# Design review: a minibinder against a salicylate carboxymethyltransferase-like protein

The target is a salicylate carboxymethyltransferase-like protein from flowering plants (Mesangiospermae), possibly a single domain of it: MPITQHYKFLSLSLSINVLIFYFFLQGTAVSNAKHVIRDGIQDVYCTNFPPCLAIADLGCSSGPNSLLLISEIVNILDDICHRLDHPLPELQVFLNDLPGNDFNTLFASLPKFYEKLKKEKGDHFKCYITATPGSFYGRLFPSNVLHFAHSSYTLHWLSQVPRGLEGVTGISLNKGNIYIGESTPPDVIDAYVNQFQMDFTVFLKSRSEELVPGGHMVLNIVGRRSCNQWKKEVFKLWELLSMALREMVSEGLVEEAKLDCFNLPYYTPSAQEIRDTIQMEGSFRIDSLETFEISWDPDDMEEDDGEDKDFVIDTFRSAQNVTKWMRAIAEPILMSHFREVTMDELFQRYTNKVAEHLGREKGKFVTVVVSLANIK

The starting binder has 68 residues: GTTELEFLLKLSDGDIAKVEVIIEQSEDDDGDLIITYYITLTYKKTGEEEKYELIVKNNKYKVKKLEN

Predicted structure:
């Protein structure tokens, strides 16, 4: 269900701030992973020099961000091939998302993208871009087809809401929270951890069967640092939204039972949980695992010009920026459940909660870039 | 390297924007990756264009509206 959240955001609302933030996320993801993508592509290509290199982007959405990845890989291959005095291989690209994804918008951009590739890399270069609809929590490709797989900003979405979040007779165990929050009891946290471990295990096993021996995979996962103390690592972007919803409940604007029964199919794994699950599943060698911090509002990060600033105005402006892109992600998920909630009112309250938080500390989230080699 | 992308965005008011993006990758003197986006938005209802330069480096960005 939620693999397409980044792209649904672009199709639902346009703000230049929101568009810029998504280009920033993709540019940063490419920058953070460039060296491991290069190393993986070089290793798998230079082992056998396959005449066709097959790659997959898992959770591609319907926007241009997958084409950014393809462009980076083409440039890497071109550089490798020039250094070795070797012609470029054919490139087969599989763009994967759920069947409901807007693949047509993506397909509309392909003719111009193909023209540009031919102009830049020569008429001899053949690139074939196709779509593979389906959930990556299972098989998507025939065995031993892929040389390289990539997924970015996807694996924090679970296949389903964890089971066991309700007690006897439907009483919620995670009252007042749409995700793991400061008041979330350990049994609920365990349910989320178990669901992530099951999903990620199926993901890894499926990719291992589809990747050639010695194939590579690079993942960029929204997560947390290697700390098991949840109160230090509560994912504040969702916690603040829960707080806005609780405020509306206390004012009679949202039914308490509606909030209490709503749970996001979401999980931000620690670096250690990622490492442990990979090692327990057993199909991959970890070549690297690196953690990065991403600002909620990167234009507001680390002011260094020394000018007098109205801190209150800057904080509220940052909160508005955060709300715009968070609303694009959250609103589609919330609307079907909170039918009687005015989204403008919810996100106005959310902005205030974000501003209060930013007044105490900078807003950052964590990503984990992991590079894997298929050892089968 | 240079990449060109073109796509459509559906706006919340029902309008459609065409987005044209030129993406350039370079390195600064220290070898740090710089990704520059030149973004042109064309709004279907009005025909208006807006142009932006977005520079992404070291987990930060700067954006500048460009003049025609």

The site is largely helical. One target helix presents Leu19, Ile20, Phe23 and Phe24, followed by Gly27, Ser31 and Lys34. Other helical stretches contribute Pro64, Leu67, Leu68 and Glu72, and the segment from Thr105 to Lys116, while loop residues such as Leu14 and Pro298 add further surface. The binder meets the site with five β-strands.

All structures here are computed, and every verdict on binding rests on a prediction, not a measurement. Each design is compared with the parent, meaning the best design up to that point.

## Ile23 to Glu

Swapping binder Ile23 to Glu is predicted to weaken binding. Both side chains in strand 2 lie against target Leu68, and the glutamate adds a salt bridge to target Lys116. However, the binder shifts, and its Leu5 leaves target Leu67 and Phe113 while its Phe7 leaves target Phe23. The new ion pair apparently does not repay the disturbed hydrophobic packing, and Ile23 stays.

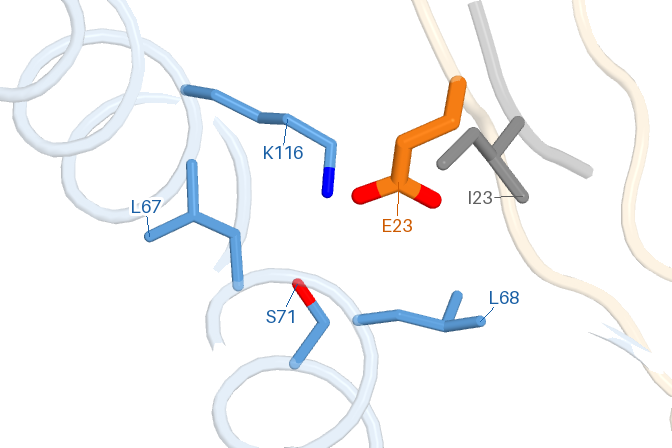
Binder Ile23 to Glu, with the old side chain in gray, the new one in orange, and target Leu67, Leu68, Ser71 and Lys116 in blue. Only one of the repeated predictions is pictured each time, with dashes for its possible hydrogen bonds; a bond that most other predictions lack is treated as absent in the text.

## Ile39 to Lys

With binder Ile39 changed to Lys, predicted binding is sharply reduced. In the parent, this strand 3 isoleucine rests on target Phe23, whereas the new design cannot be placed reliably on the target. A likely cause is the cost of stripping water from a charged amine at a nonpolar contact. The swap is dropped.

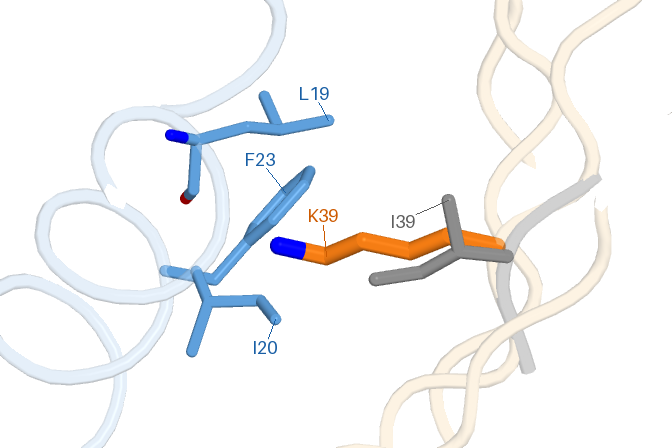
Binder Ile39 to Lys, overlaid on the parent's pose beside target Leu19, Ile20 and Phe23.

## Phe7 to Leu and Ala17 to Ile

Changing binder Phe7 to Leu and Ala17 to Ile is predicted to be tolerated. In strand 1, Leu7 keeps the phenylalanine's contact with target Pro64 but gives up target Phe23. Ile17 only grazes target Leu14, where alanine had no steady partner. The aromatic ring at position 7 seems dispensable, though the two swaps could offset each other. Neither is kept.

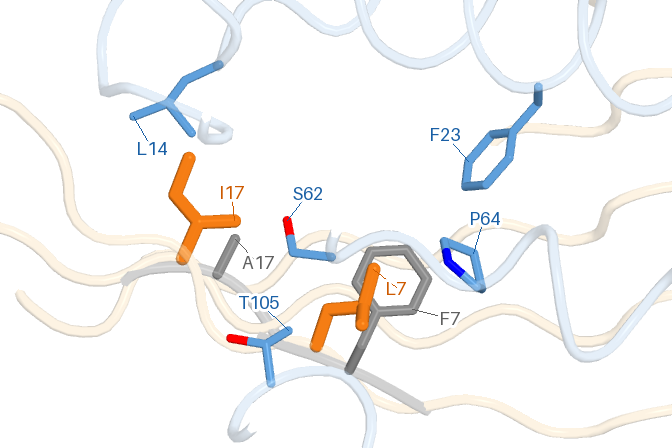
Binder Phe7 to Leu and Ala17 to Ile, with target Leu14, Phe23 and Pro64.

## Leu5 to Met, Ile23 to Glu and Tyr52 to Lys

Together, binder Leu5 to Met, Ile23 to Glu and Tyr52 to Lys are predicted to be severely damaging. No dependable binding arrangement emerges. In the parent, Leu5 contacts target Leu67 and Phe113, Ile23 contacts target Leu68, and Tyr52 contacts target Ile16, so two nonpolar contacts acquire charges at once. Glu23 is already unfavorable alone, but the other swaps' shares cannot be separated. The parent stands.

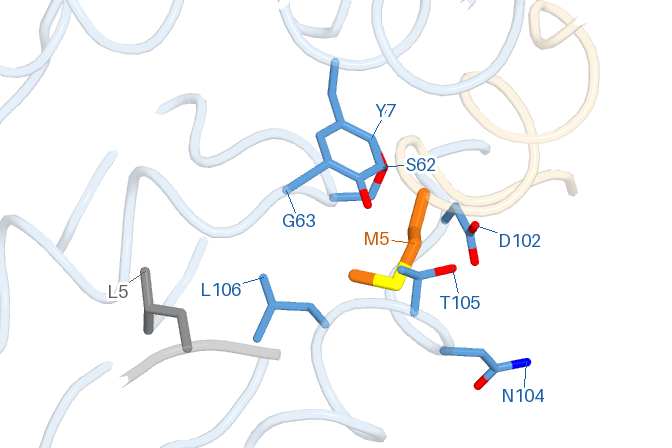
Binder Leu5 to Met, overlaid on the parent's pose near target Ser62, Gly63, Thr105 and Leu106.

## Gly1 to Ser

Binder Gly1 to Ser is predicted to strengthen binding. Neither terminal residue holds a steady target contact, so local chemistry does not explain the gain. The binder does move: its Gln25 now meets target Leu68 and hydrogen-bonds to target Ser71, and its Glu27 pairs with target Lys34. Meanwhile, binder Phe7 and Leu9 lose target Phe23 and Leu14, respectively. This design becomes the parent.

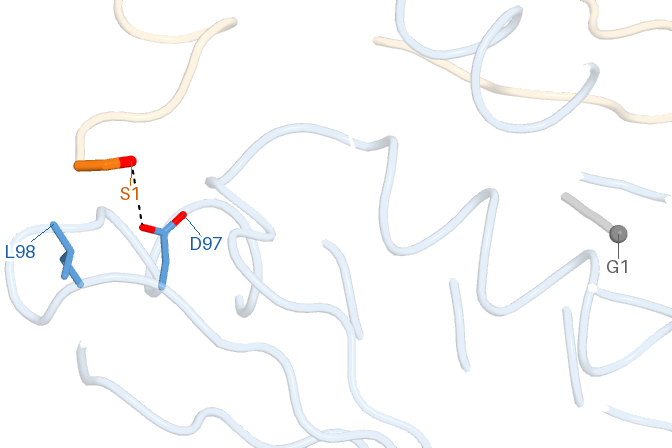
Binder Gly1 to Ser near target Asp97 and Leu98, with the old binder overlaid on the new pose.

## Tyr37 to Met

The modelled interface deteriorates when binder Tyr37 becomes Met. The strand 3 tyrosine both leans on target Phe23 and hydrogen-bonds to the target backbone at Phe23 and Gly27. Methionine preserves the packing but loses those bonds, and the pose shifts. This suggests that the position benefits from a polar tip on a hydrophobic body, so Tyr37 is retained.

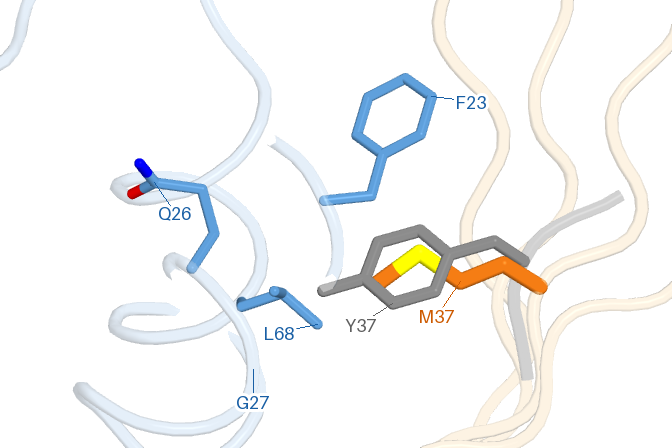
Binder Tyr37 to Met, with target Phe23, Gln26, Gly27 and Leu68.

## Leu5 to Phe, Gln25 to Met and Glu67 to Pro

Combining binder Leu5 to Phe, Gln25 to Met and Glu67 to Pro is predicted to be advantageous. In this parent, Leu5 only brushes target Pro64, whereas Phe5 settles against target Phe23, Pro64 and Leu67 as the binder repositions. Met25 lies against target Glu72, giving up the glutamine's contact with target Leu68 and its hydrogen bonds to target Ser71 and Glu72. Binder position 67 has no lasting target contact either way.

Fuller nonpolar packing by the ring is a plausible explanation, although no design tests that swap alone. All three pass into the new parent.

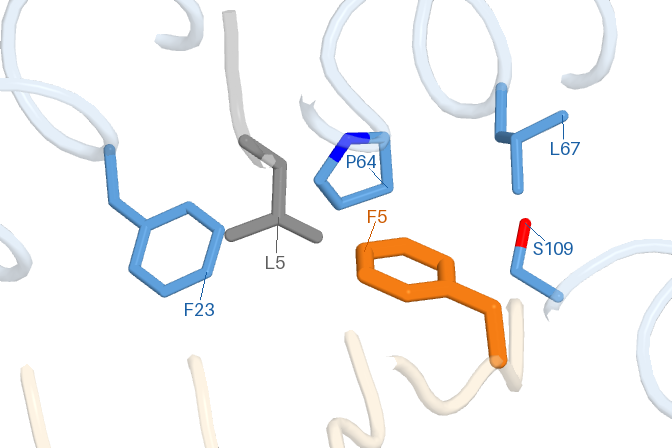
Binder Leu5 to Phe among target Phe23, Pro64, Leu67 and Ser109, with the old binder overlaid on the new pose.

## Phe5 to Leu, Glu6 to Tyr and Asn59 to Tyr

Binder Phe5 to Leu, Glu6 to Tyr and Asn59 to Tyr are jointly predicted to destabilize the complex greatly. The binder adopts a different pose. Its residue 5 trades target Phe23, Pro64 and Leu67 for Thr105 and Ala108, and its residue 6 loses a salt bridge to target Lys112.

Binder Asn59, a loop residue, lies loosely near target Phe24 and Thr28. Tyr59 instead engages a broad target patch including Val30, Lys34, Leu68 and Glu72. Extensive contact by one residue evidently need not make a better interface, and none of these swaps is kept.

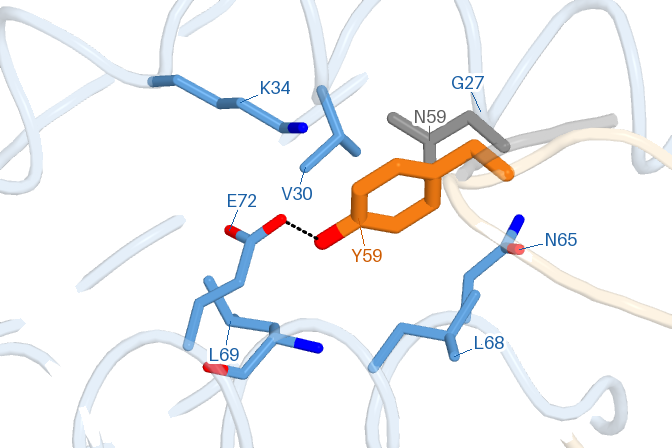
Binder Asn59 to Tyr with target Val30, Lys34, Leu68 and Glu72, the old binder overlaid on the new pose.

## Val56 to Ile

Predicted binding is essentially unchanged by binder Val56 to Ile. Both branched side chains in strand 4 sit against target Phe24. There appears to be room for the extra carbon but little reward for it, so Val56 remains.

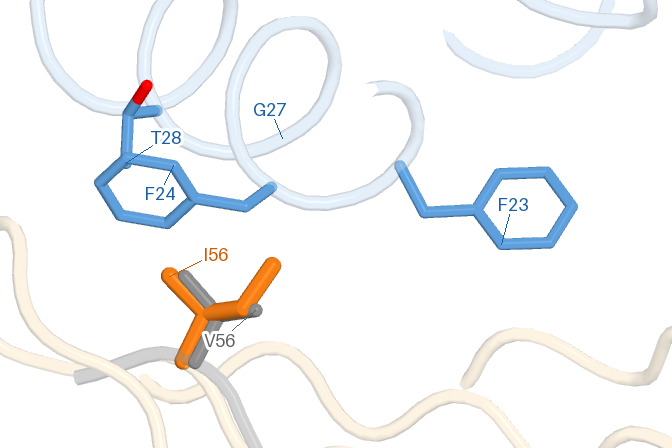
Binder Val56 to Ile, with target Phe23, Phe24, Gly27 and Thr28.

## Lys10 to Asp

Binder Lys10 to Asp is predicted to be tolerated. The lysine makes only glancing contact with target Leu14, and the aspartate has no consistent partner. The pose shifts and contacts near the binder's N-terminus rearrange, with no clear net effect. Position 10 is probably too peripheral for its charge to matter much, and the parent is retained.

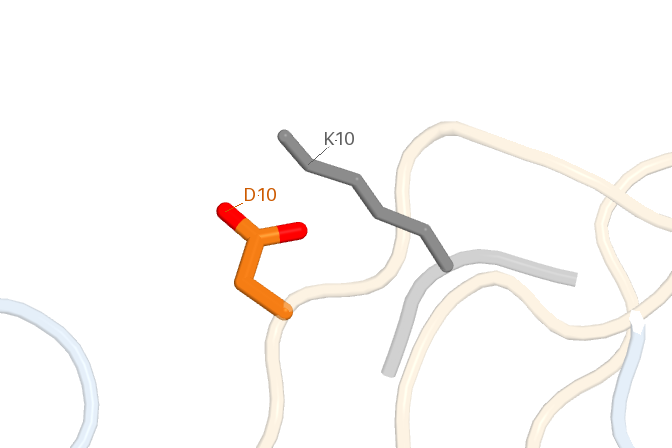
Binder Lys10 to Asp, with the old binder overlaid on the new pose and no target residue close enough to draw.

## Ser12 to Asn, Tyr37 to Glu and Asn59 to Glu

With binder Ser12 to Asn, Tyr37 to Glu and Asn59 to Glu, the modelled interface deteriorates markedly. Asn12 gains a contact with target Ser13. Glu37 still touches target Phe23 but lacks the tyrosine's backbone hydrogen bond and brings a charge to an aromatic surface. Glu59, like the asparagine, only skims a patch that includes target Glu293, where another acid may be unwelcome. The earlier Met37 result makes losing Tyr37 a reasonable suspect, without establishing its share here. All three swaps are discarded.

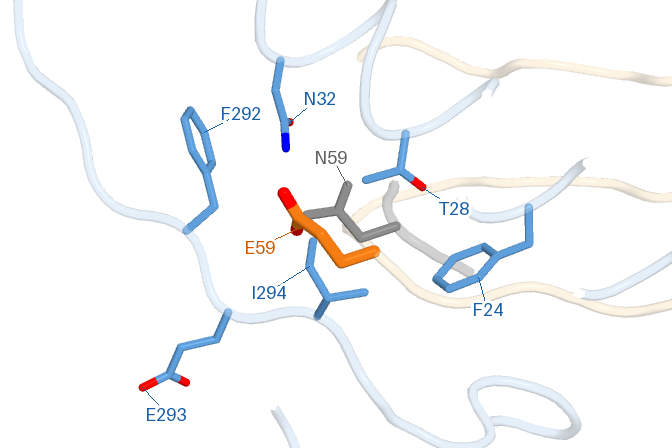
Binder Asn59 to Glu, with target Phe24, Thr28, Asn32, Glu293 and Ile294.

## Phe7 to Met and Leu33 to Met

Swapping binder Phe7 to Met and Leu33 to Met is predicted to stabilize the complex. Met7 keeps target Leu19 but releases target Phe23 and Pro64. In strand 3, Leu33 reaches only target Ser31, while Met33 also spans target Val30 and Lys34. The longer, flexible side chain may follow the helix surface better, though the gain can only be assigned to the pair. Both swaps enter the parent.

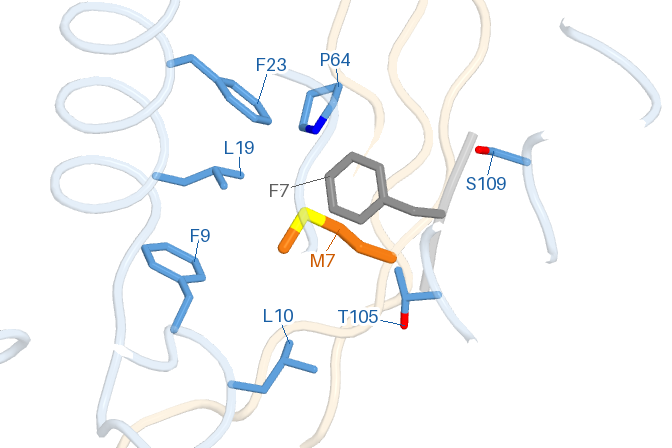
Binder Phe7 to Met, with target Leu10, Leu19, Phe23 and Pro64.

## Phe5 to Leu, Met25 to Glu and Met33 to Leu

Binder Phe5 to Leu, Met25 to Glu and Met33 to Leu are together predicted to weaken binding substantially. In this parent, Phe5 nestles among target Gly63, Pro64, Thr105, Leu106 and Ser109. After the pose shifts, Leu5 meets target Leu19 instead, and binder Thr3 loses target Leu67, Phe113 and Lys116. Leu33 retreats to target Ser31 alone.

Glu25 keeps the methionine's contact with target Leu68 and adds a hydrogen bond to target Ser71 and a salt bridge to target Lys116, but sits near the like charge of target Glu72. The polar gains seem too small to offset lost packing and possible repulsion, so the parent stays.

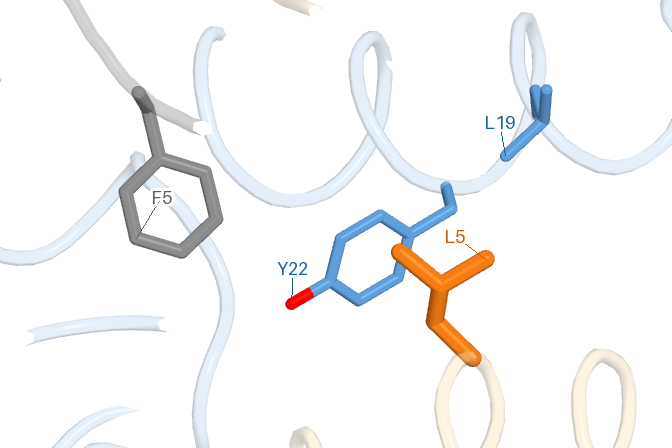
Binder Phe5 to Leu near target Leu19 and Tyr22, with the old binder overlaid on the new pose.

## The resulting binder

The best design overall is: STTEFEMLLKLSDGDIAKVEVIIEMSEDDDGDMIITYYITLTYKKTGEEEKYELIVKNNKYKVKKLPN

It carries Gly1 to Ser, Leu5 to Phe, Phe7 to Met, Gln25 to Met, Leu33 to Met and Glu67 to Pro. Its predicted binding is greatly improved over the start, and its interface is modelled with confidence.

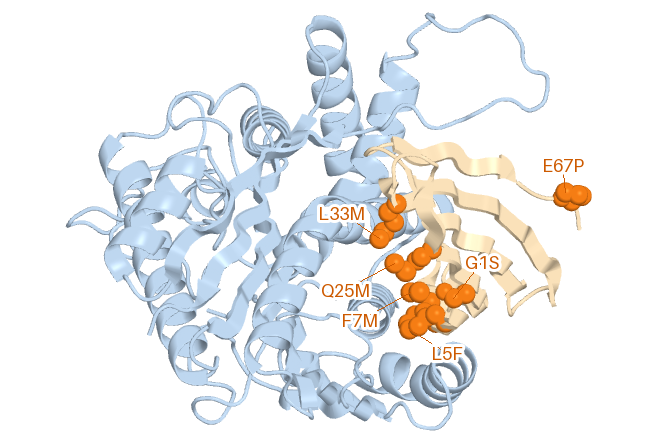
The final complex, with the target in pale blue, the binder in pale orange and the side chains that differ from the start as orange spheres.

## What this target wants

The predictions favor a mostly nonpolar sheet face over target Ile20, Phe23 and Phe24, supplied by binder Val21, Ile39, Leu54, Val56, Tyr61 and Val63. Position 39 appears to need a hydrophobic side chain, while position 56 accepts Val or Ile. Tyrosine is preferred at 37, where it combines packing with a backbone hydrogen bond.

Around that core, the models favor Ile23 against target Leu68. They also support Phe5 near target Pro64 and methionines at binder positions 7, 25 and 33, although each was adopted alongside other swaps. In the final model, binder Glu4 and Glu27 pair with target Lys112 and Lys34, and peripheral position 10 appears to accept either charge.

The predictions argue against putting charges on the nonpolar contacts: Lys39 and Glu23 each fare worse alone, and Glu25, Glu37 and Lys52 appear only in much poorer combinations. Both designs that gain a salt bridge to target Lys116 also lose packing elsewhere and are predicted to bind more weakly, so any new polar contact should leave the hydrophobic face seated.